The target is a DUF4442 domain-containing protein from a Cyclobacteriaceae bacterium.

Target sequence: MKDLKKAQRMLWLFGFFKIPLIGFVKPKLLELTDKRMVVKIRLRRKTKNHLGSMYFGSLAIGADLAGAFQSFYIADKMKVKLSIVFKNFEASFLKRPESDVYFISEEGFTIKEMVEETIKTKERVTKDIKISAVTGYPINPEVVSEFVLGLSVKDKS

Starting minibinder sequence: QEEEDDDDDEQGSMTVHLVIEFDPDDDGLLVTVHVTITIHHPNGDETVIKFTFRERAEPEDYDFNLALILDVLPDLDDLWDRFQQ

The predicted pose of the binder on its target:
């Protein structure tokens, strides 16, 4: 509980300096474990377009936060400073979300291995990580978008 | 058994596939955007529309590039909305 609230504050600071409009999206961190991160973005007036569906911008924030923040958080726990970039951002928008969207990453162990590798080799490590965006979580999840992020990390020590 | 199909049973679905590539070079950061729009027709056929565009960004933005992703997306929202009409 305390760790999740601290991680939520880190998430706000992480996004605030780069995305001034993160407050309009108000991403909520629901789950954070060594493997898994779940970020919720509510479908409300400021996150939906004129057709009642969530803006792509709101979807991008959710995907980025699930991937990039998970990477930052893992590195912080290992007391490692990283250069974190995406070599690419790939998105498949499959269905228009008409309810709250949950962004799910199960890439925590992959990211930890990437961090360990860049520490050992002193080279940049790049690997695709996957994020799913679903509605109806957790009871009856339905995939509305899929993301592949070319996560690229390098130890800055 | 005949369902009362409306005249819109031809209404397919649309998916959008977006790839954004970030390439640092001597002049800064080159951002390349590839968009593929696939219209899935009720008869099983597909119509595919592809386009590419490029922009330059400041190299310091590469270290946390969500803002660059967000700059692309409003145009894509407009395109998706036009295909839904």

Nothing here has been measured: every structure and every effect on binding is a prediction.

## Step 1: L18A and Q84R

L18, in the binder's first strand, makes a backbone hydrogen bond with the target's A91 and rests its side chain against F93. Q84, at the end of the binder's second helix, lies against the target's L51. Once L18A and Q84R are introduced, the predicted interaction persists essentially unaltered, so the starting design remains the template for further replacements.

A18 keeps the backbone bond but no longer reaches F93. R84 forms a salt bridge with the target's E98, while also approaching the like-charged R96. Gains and losses may cancel, or neither replacement may matter much.

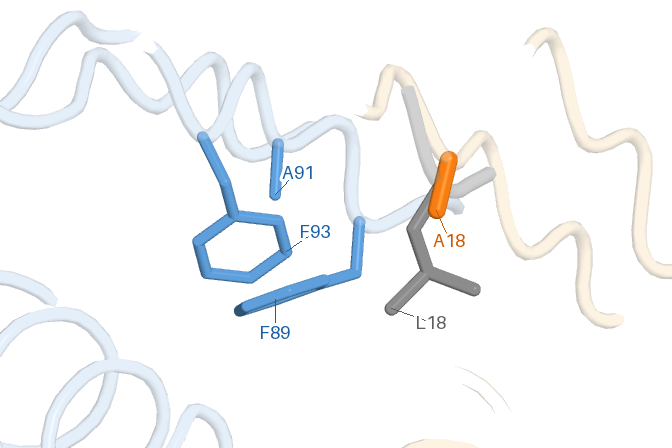
L18A beside the target's F89, A91 and F93, with the old side chain in gray, the new one in orange and target residues in blue. Throughout, dashed lines are the polar contacts of just the one model drawn; the text follows the consensus of the predictions, so the two can differ.

## Step 2: M14I and L73M

The binder's M14 only grazes the target's F93 and L94, while L73, in the second helix, sits against the target's F56 and G57. Introducing M14I and L73M increases the predicted affinity, and this design becomes the template.

I14 just brushes L94, whereas M73 keeps both old partners and adds A60. Glycine and alanine leave room on a helix surface, which a long, flexible methionine could fill, though the two replacements cannot be credited separately. Elsewhere, the binder's L18 meets the target's F89, and its D23 forms a salt bridge with K87.

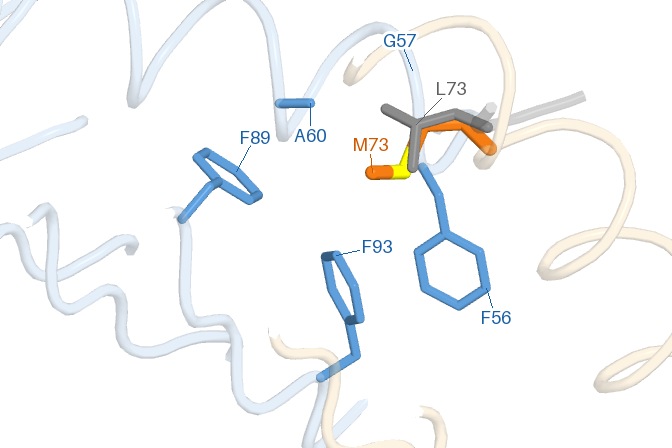
L73M among the target's F56, G57, A60, F89 and F93.

## Step 3: N65D

The binder's N65, early in the second helix, hydrogen-bonds to the backbone of the target's F86. With N65D, the binder is expected to bind less avidly, and the template stays.

D65 has no lasting hold on the target, and the binder's D23 loses its bridge to K87. Asparagine can donate a hydrogen bond to a backbone carbonyl, while aspartate normally cannot, which probably explains why so similar a shape is a poor substitute.

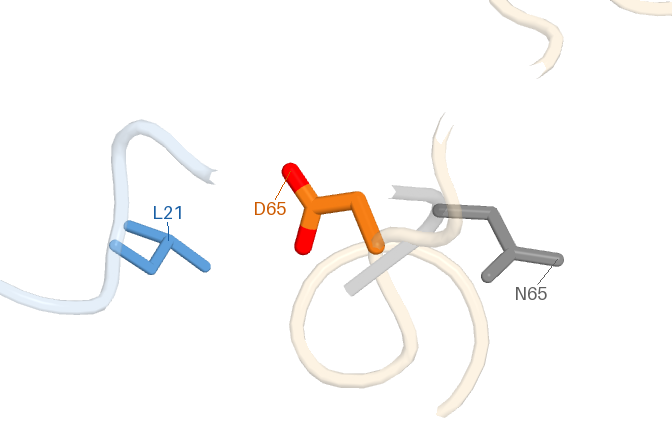
N65D near the target's L21, with the old binder laid onto the new pose.

## Step 4: Q84S

In the current template, the binder's Q84 makes no persistent contact with the target. Q84S is predicted to render the binder more potent at binding, and it is carried forward.

S84 does not engage the target either. Further away, the binder's Y62 gains contact with the target's K87, and its L76 with F93. The binder may settle a little differently, but nothing at position 84 itself explains the gain.

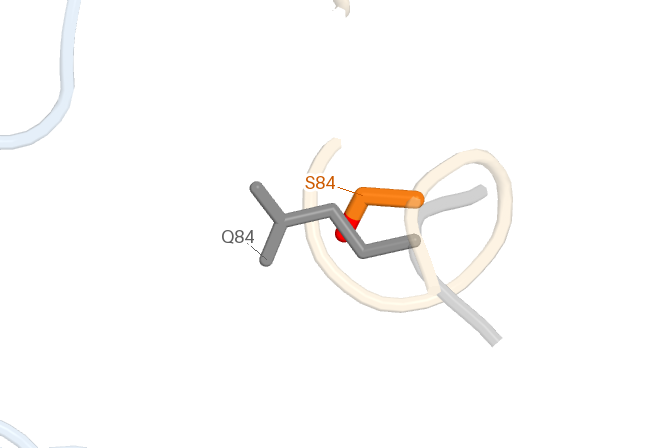
Q84S, with no target residue close enough to draw.

## Step 5: H17R and F22A

Both positions lie in the binder's first strand. H17 leans on and hydrogen-bonds to the target's E90, while F22 holds K87 through both backbone pairing and side-chain contact. If I had to sum up the prediction for H17R and F22A, it'd be "much worse". The template stays.

R17 makes a salt bridge with E90, but A22 lets go of the target and the pose shifts. The strand slips by two residues: the binder's V16 now pairs with A91, and its I14 with F93. Losing the aromatic anchor could allow this slide, although the arginine might encourage it too.

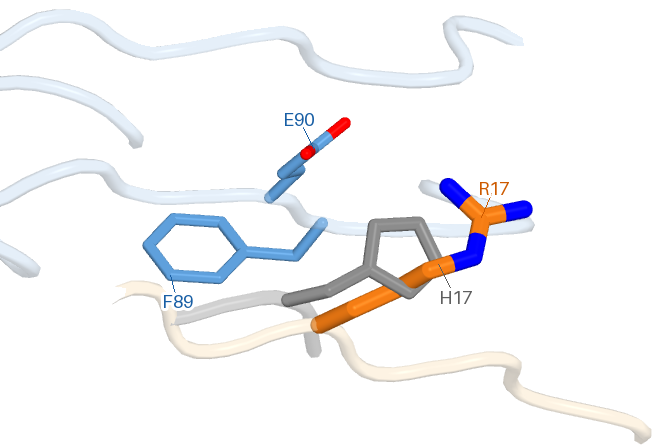
H17R with the target's F89 and E90, the old binder laid onto the new pose.

## Step 6: E21S

The binder's E21, in the same strand, only skims the target's K87 and N88. E21S leaves predicted binding about unchanged and is not kept.

S21 skims the same residues, and the binder's F64 loses contact with the target's I19. Despite the nearby lysine, the glutamate's charge seems to contribute little.

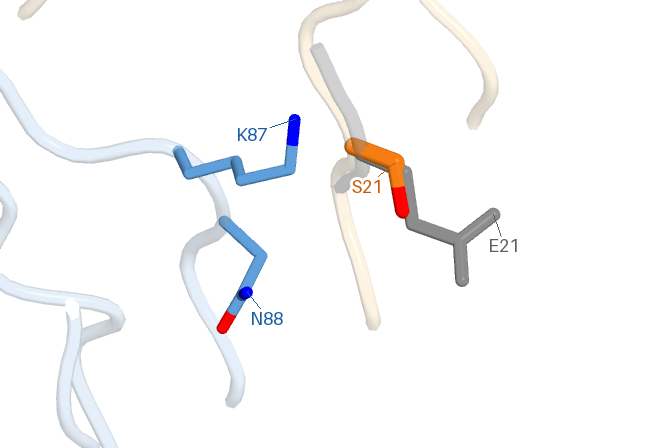
E21S next to the target's K87 and N88.

## Step 7: L70P

L70, within the binder's second helix, covers the target's G57 and I61. Once L70P is introduced, the modelled interaction weakens, so the template stands.

P70 retains I61 but not G57. Neighboring contacts rearrange, and the binder's D23 and Y62 both release the target's K87. Proline is shorter than leucine and lacks the backbone NH that a helix uses, so it probably both covers less surface and distorts the helix.

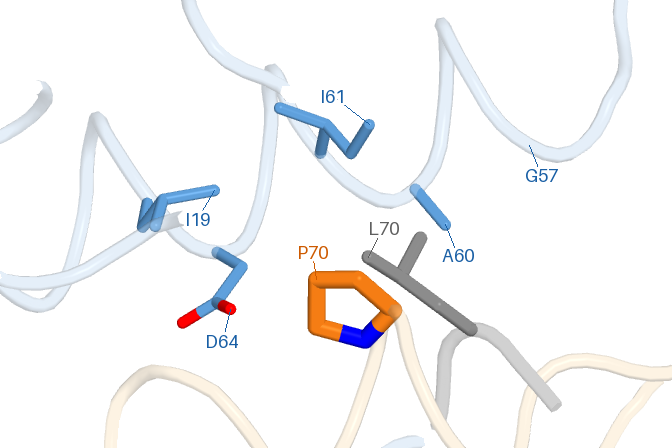
L70P facing the target's I19, G57, A60, I61 and D64.

## Step 8: D23W

The binder's D23, at the end of the first strand, forms a salt bridge with the target's K87. Introducing D23W decreases the computed affinity, and the replacement is dropped.

W23 lies against K87 but cannot balance its charge. The binder also loses the contacts of Y62 with K87 and of L76 with F93. At this lysine, added bulk appears to be a poor trade for a well-placed carboxylate.

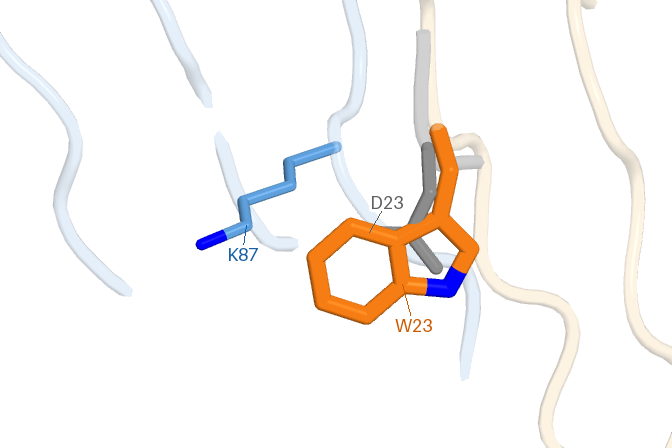
D23W beside the target's K87.

## Step 9: L66V and D77N

In the binder's second helix, L66 touches the target's I19 and D64, while D77 rests against F56 and hydrogen-bonds to its backbone. With L66V and D77N, the binder is predicted to bind far less avidly, and neither is kept.

V66 preserves both partners. N77 touches G52 and F56, but the backbone bond is gone. F56 lies at the start of a target helix, where free backbone NH groups tend to favor a negative charge, so neutralizing the aspartate is a plausible cause. Valine, which suits helices less well than leucine, may share the blame.

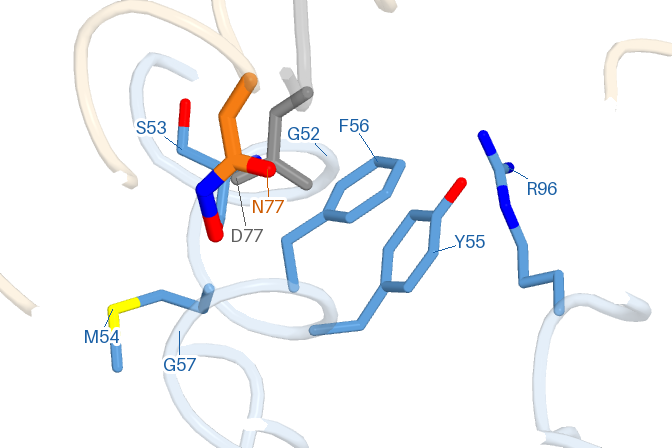
D77N near the target's G52 through G57 and R96.

## Step 10: M73W and W80E

The binder's M73 covers the target's F56, G57 and A60, and its W80, two helical turns later, nestles among F56, F93 and R96. M73W and W80E are expected to render the binder far less potent at binding than the template, which stays.

W73 extends to F89 and F93, while E80 keeps only F56 and forms no bridge to R96. Putting a charge beside aromatic rings in place of tryptophan is probably costly. W73 may also crowd the interface, since contacts as distant as the target's K87 are lost.

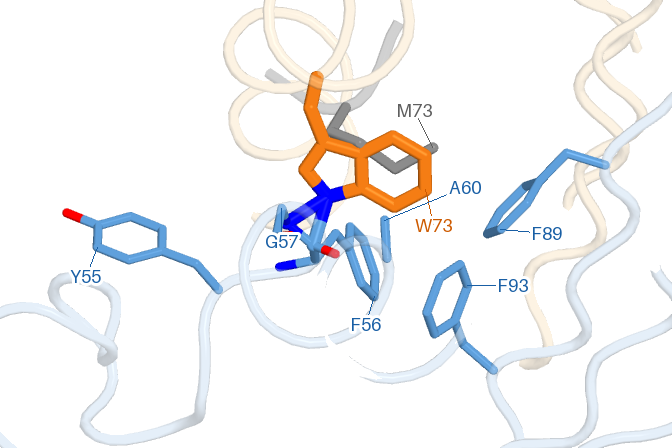
M73W among the target's Y55, F56, G57, A60, F89 and F93.

## Step 11: T15R and F64H

T15, in the binder's first strand, touches the target's L94. F64, in the loop before the second helix, touches the target's K18 and I19. In a word, the prediction for T15R and F64H is "better", and the pair joins the template.

R15 still lies against L94, as arginine's long hydrocarbon stem allows. H64 has no regular target partner, and the binder's Y62 loses K87. These contacts do not explain the gain, but they suggest that the phenylalanine's hold is dispensable.

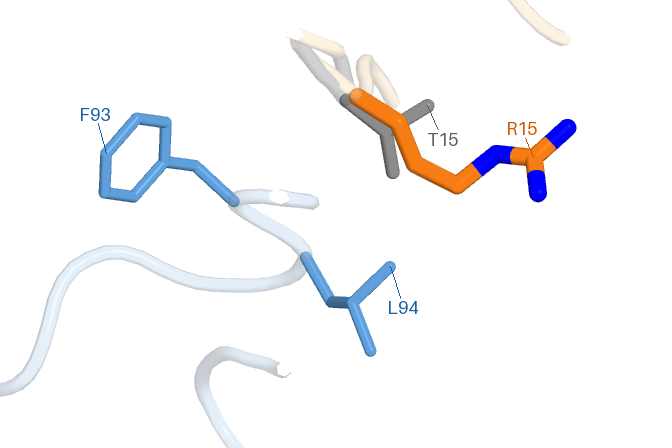
T15R beside the target's F93 and L94.

## Step 12: D77Y and D81L

The binder's D77 lies against the target's Y55 and F56 and hydrogen-bonds to the F56 backbone. One turn along, D81 forms a salt bridge with the target's R96. D77Y and D81L together greatly weaken predicted binding, and both are discarded.

Y77 bonds to the backbone of M54 and touches F56, L59, F93 and P97, while L81 meets L51, S53 and R96. Yet both original polar links vanish, and the binder's R15, L18 and L70 all lose contacts. The new bulk seems unable to make up for what the aspartates provide.

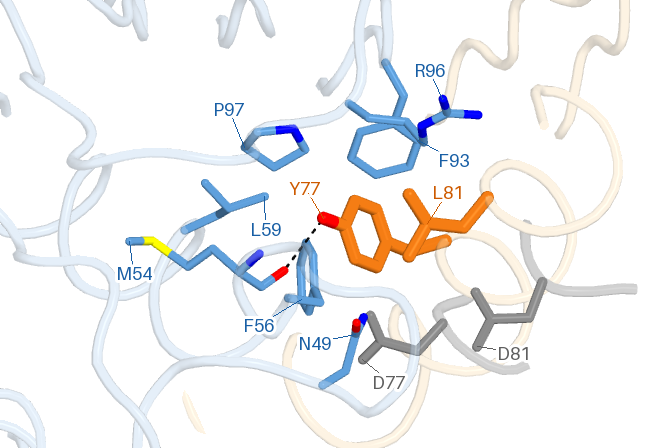
D77Y and D81L with the target's N49, M54, F56, L59, F93, R96 and P97.

## Step 13: D23E and D81L

The binder's D23 and D81 form salt bridges at opposite ends of the interface, with the target's K87 and R96 respectively. Once D23E and D81L are introduced, the predicted interaction weakens, leaving the template in place.

E23 keeps its charge but no longer holds K87, suggesting that length matters too. L81 turns to the target's N49 and L51, and the binder's W80 loses F93 and K95. Either broken bridge could contribute. The larger drop in step 12, which shares D81L, hints that D77Y is especially disruptive.

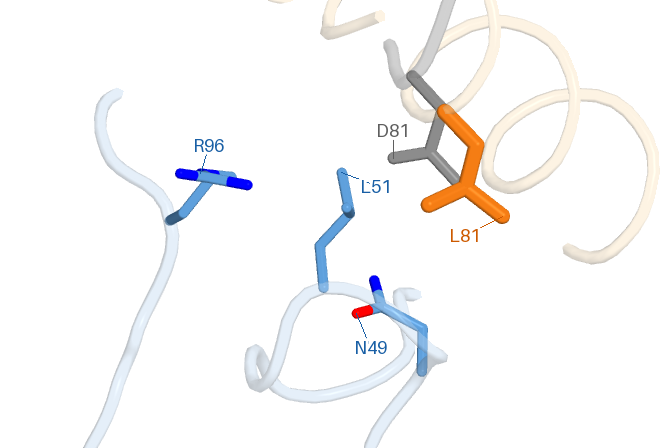
D81L near the target's N49, L51 and R96.

## Step 14: L18M and N65D

The binder's L18 now touches the target's F89 and F93 and pairs with A91, while N65 leans on F86 and bonds to its backbone. Introducing L18M and N65D sharply decreases the predicted affinity, and neither is carried forward.

M18 keeps F89 and A91 but loses F93, and D65 again disengages. N65D is already unfavorable alone, so it probably accounts for part of the drop. Methionine may add to it, though A18 also loses F93 in step 1 without an evident penalty.

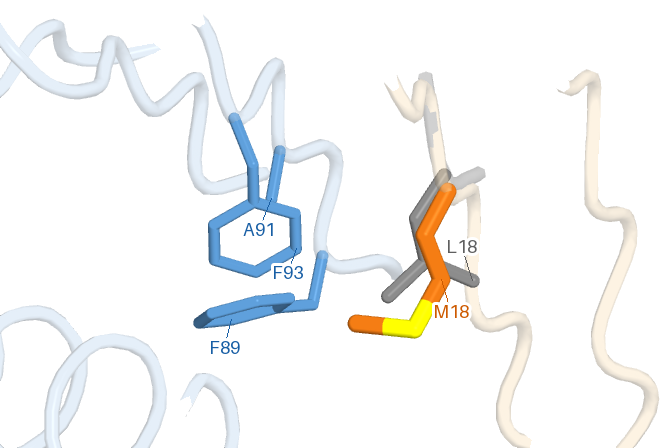
L18M beside the target's F89, A91 and F93.

## Step 15: Y62H

Y62, in the binder's first helix, rests against the target's V85. With Y62H, the model has the binder binding less avidly, so tyrosine stays.

H62 still touches V85, but a backbone hydrogen bond between the binder's F22 and the target's K87 disappears. The smaller, more polar ring may cover valine less well and give the adjacent strand less support.

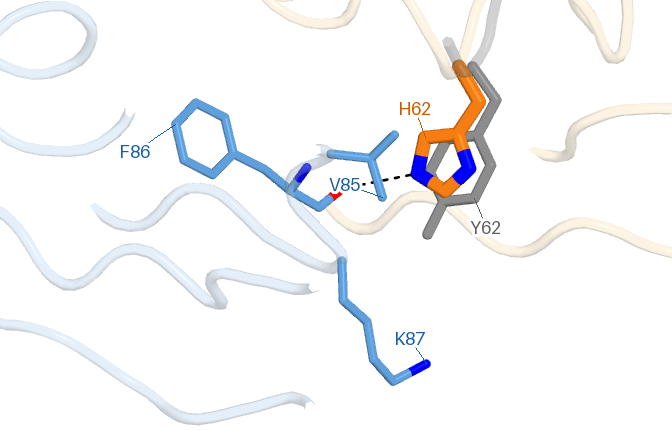
Y62H with the target's V85, F86 and K87.

## Step 16: Q11R

Q11 sits in the loop ahead of the binder's first strand, without a stable target partner. Q11R is predicted to leave the binder about as potent at binding as the template, and it is not adopted.

R11 finds no partner either, so the added charge probably has nothing to act on.

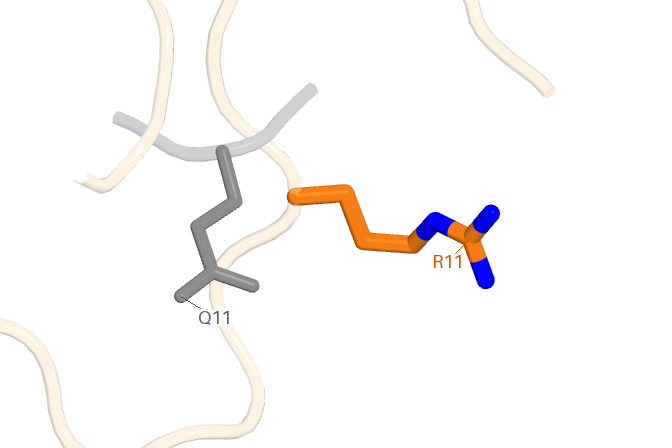
Q11R, with the old binder laid onto the new pose and no target residue near enough to draw.

## What this target wants

The best design overall is the template from step 11, carrying M14I, T15R, F64H, L73M and Q84S. It is predicted to bind far better than the starting design, with a confidently modelled interface.

Final sequence: QEEEDDDDDEQGSIRVHLVIEFDPDDDGLLVTVHVTITIHHPNGDETVIKFTFRERAEPEDYDHNLALILDVMPDLDDLWDRFSQ

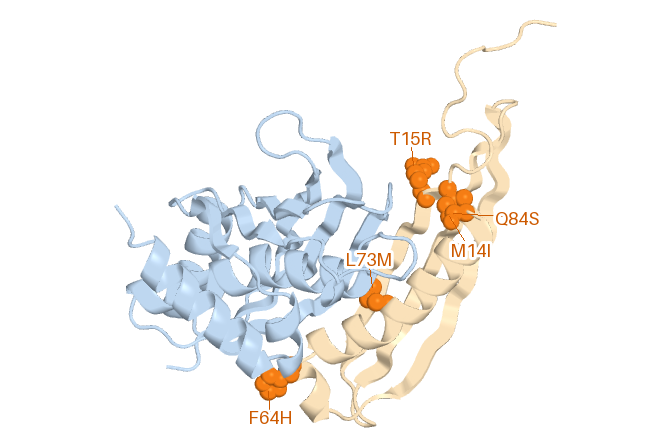
The final complex, with the target in pale blue, the binder in pale orange and side chains that differ from the start as orange spheres.

The predictions favor a binder strand that pairs along the target's K87 to F93, using the backbones of V16, L18, I20 and F22, with hydrophobic side chains against the target's F89, F93 and K87. Beside it, the binder's second helix lays L66, I69, L70, M73, L76 and W80 over a largely nonpolar surface that includes the target's I19, F56, G57, A60, I61, F89 and F93. Flexible methionine at binder position 73, tryptophan at 80 and tyrosine at 62 belong to the preferred combination.

Around this core, the predictions favor precise polar partners on the binder: asparagine at 65 for the target's F86 backbone, aspartate at 77 for the F56 backbone, and aspartates at 23 and 81 for K87 and R96. Binder positions 11 and 21 appear tolerant, and 64 and 84 need not touch the target at all.

The predictions disfavor proline at binder position 70, aspartate at 65 and histidine at 62. Designs that give up F22, W80 or an interface aspartate also fare worse, although most of that evidence comes from paired replacements. Even when bulkier side chains reach more of the target, the favored design is the one that keeps its strand in register and its polar links intact.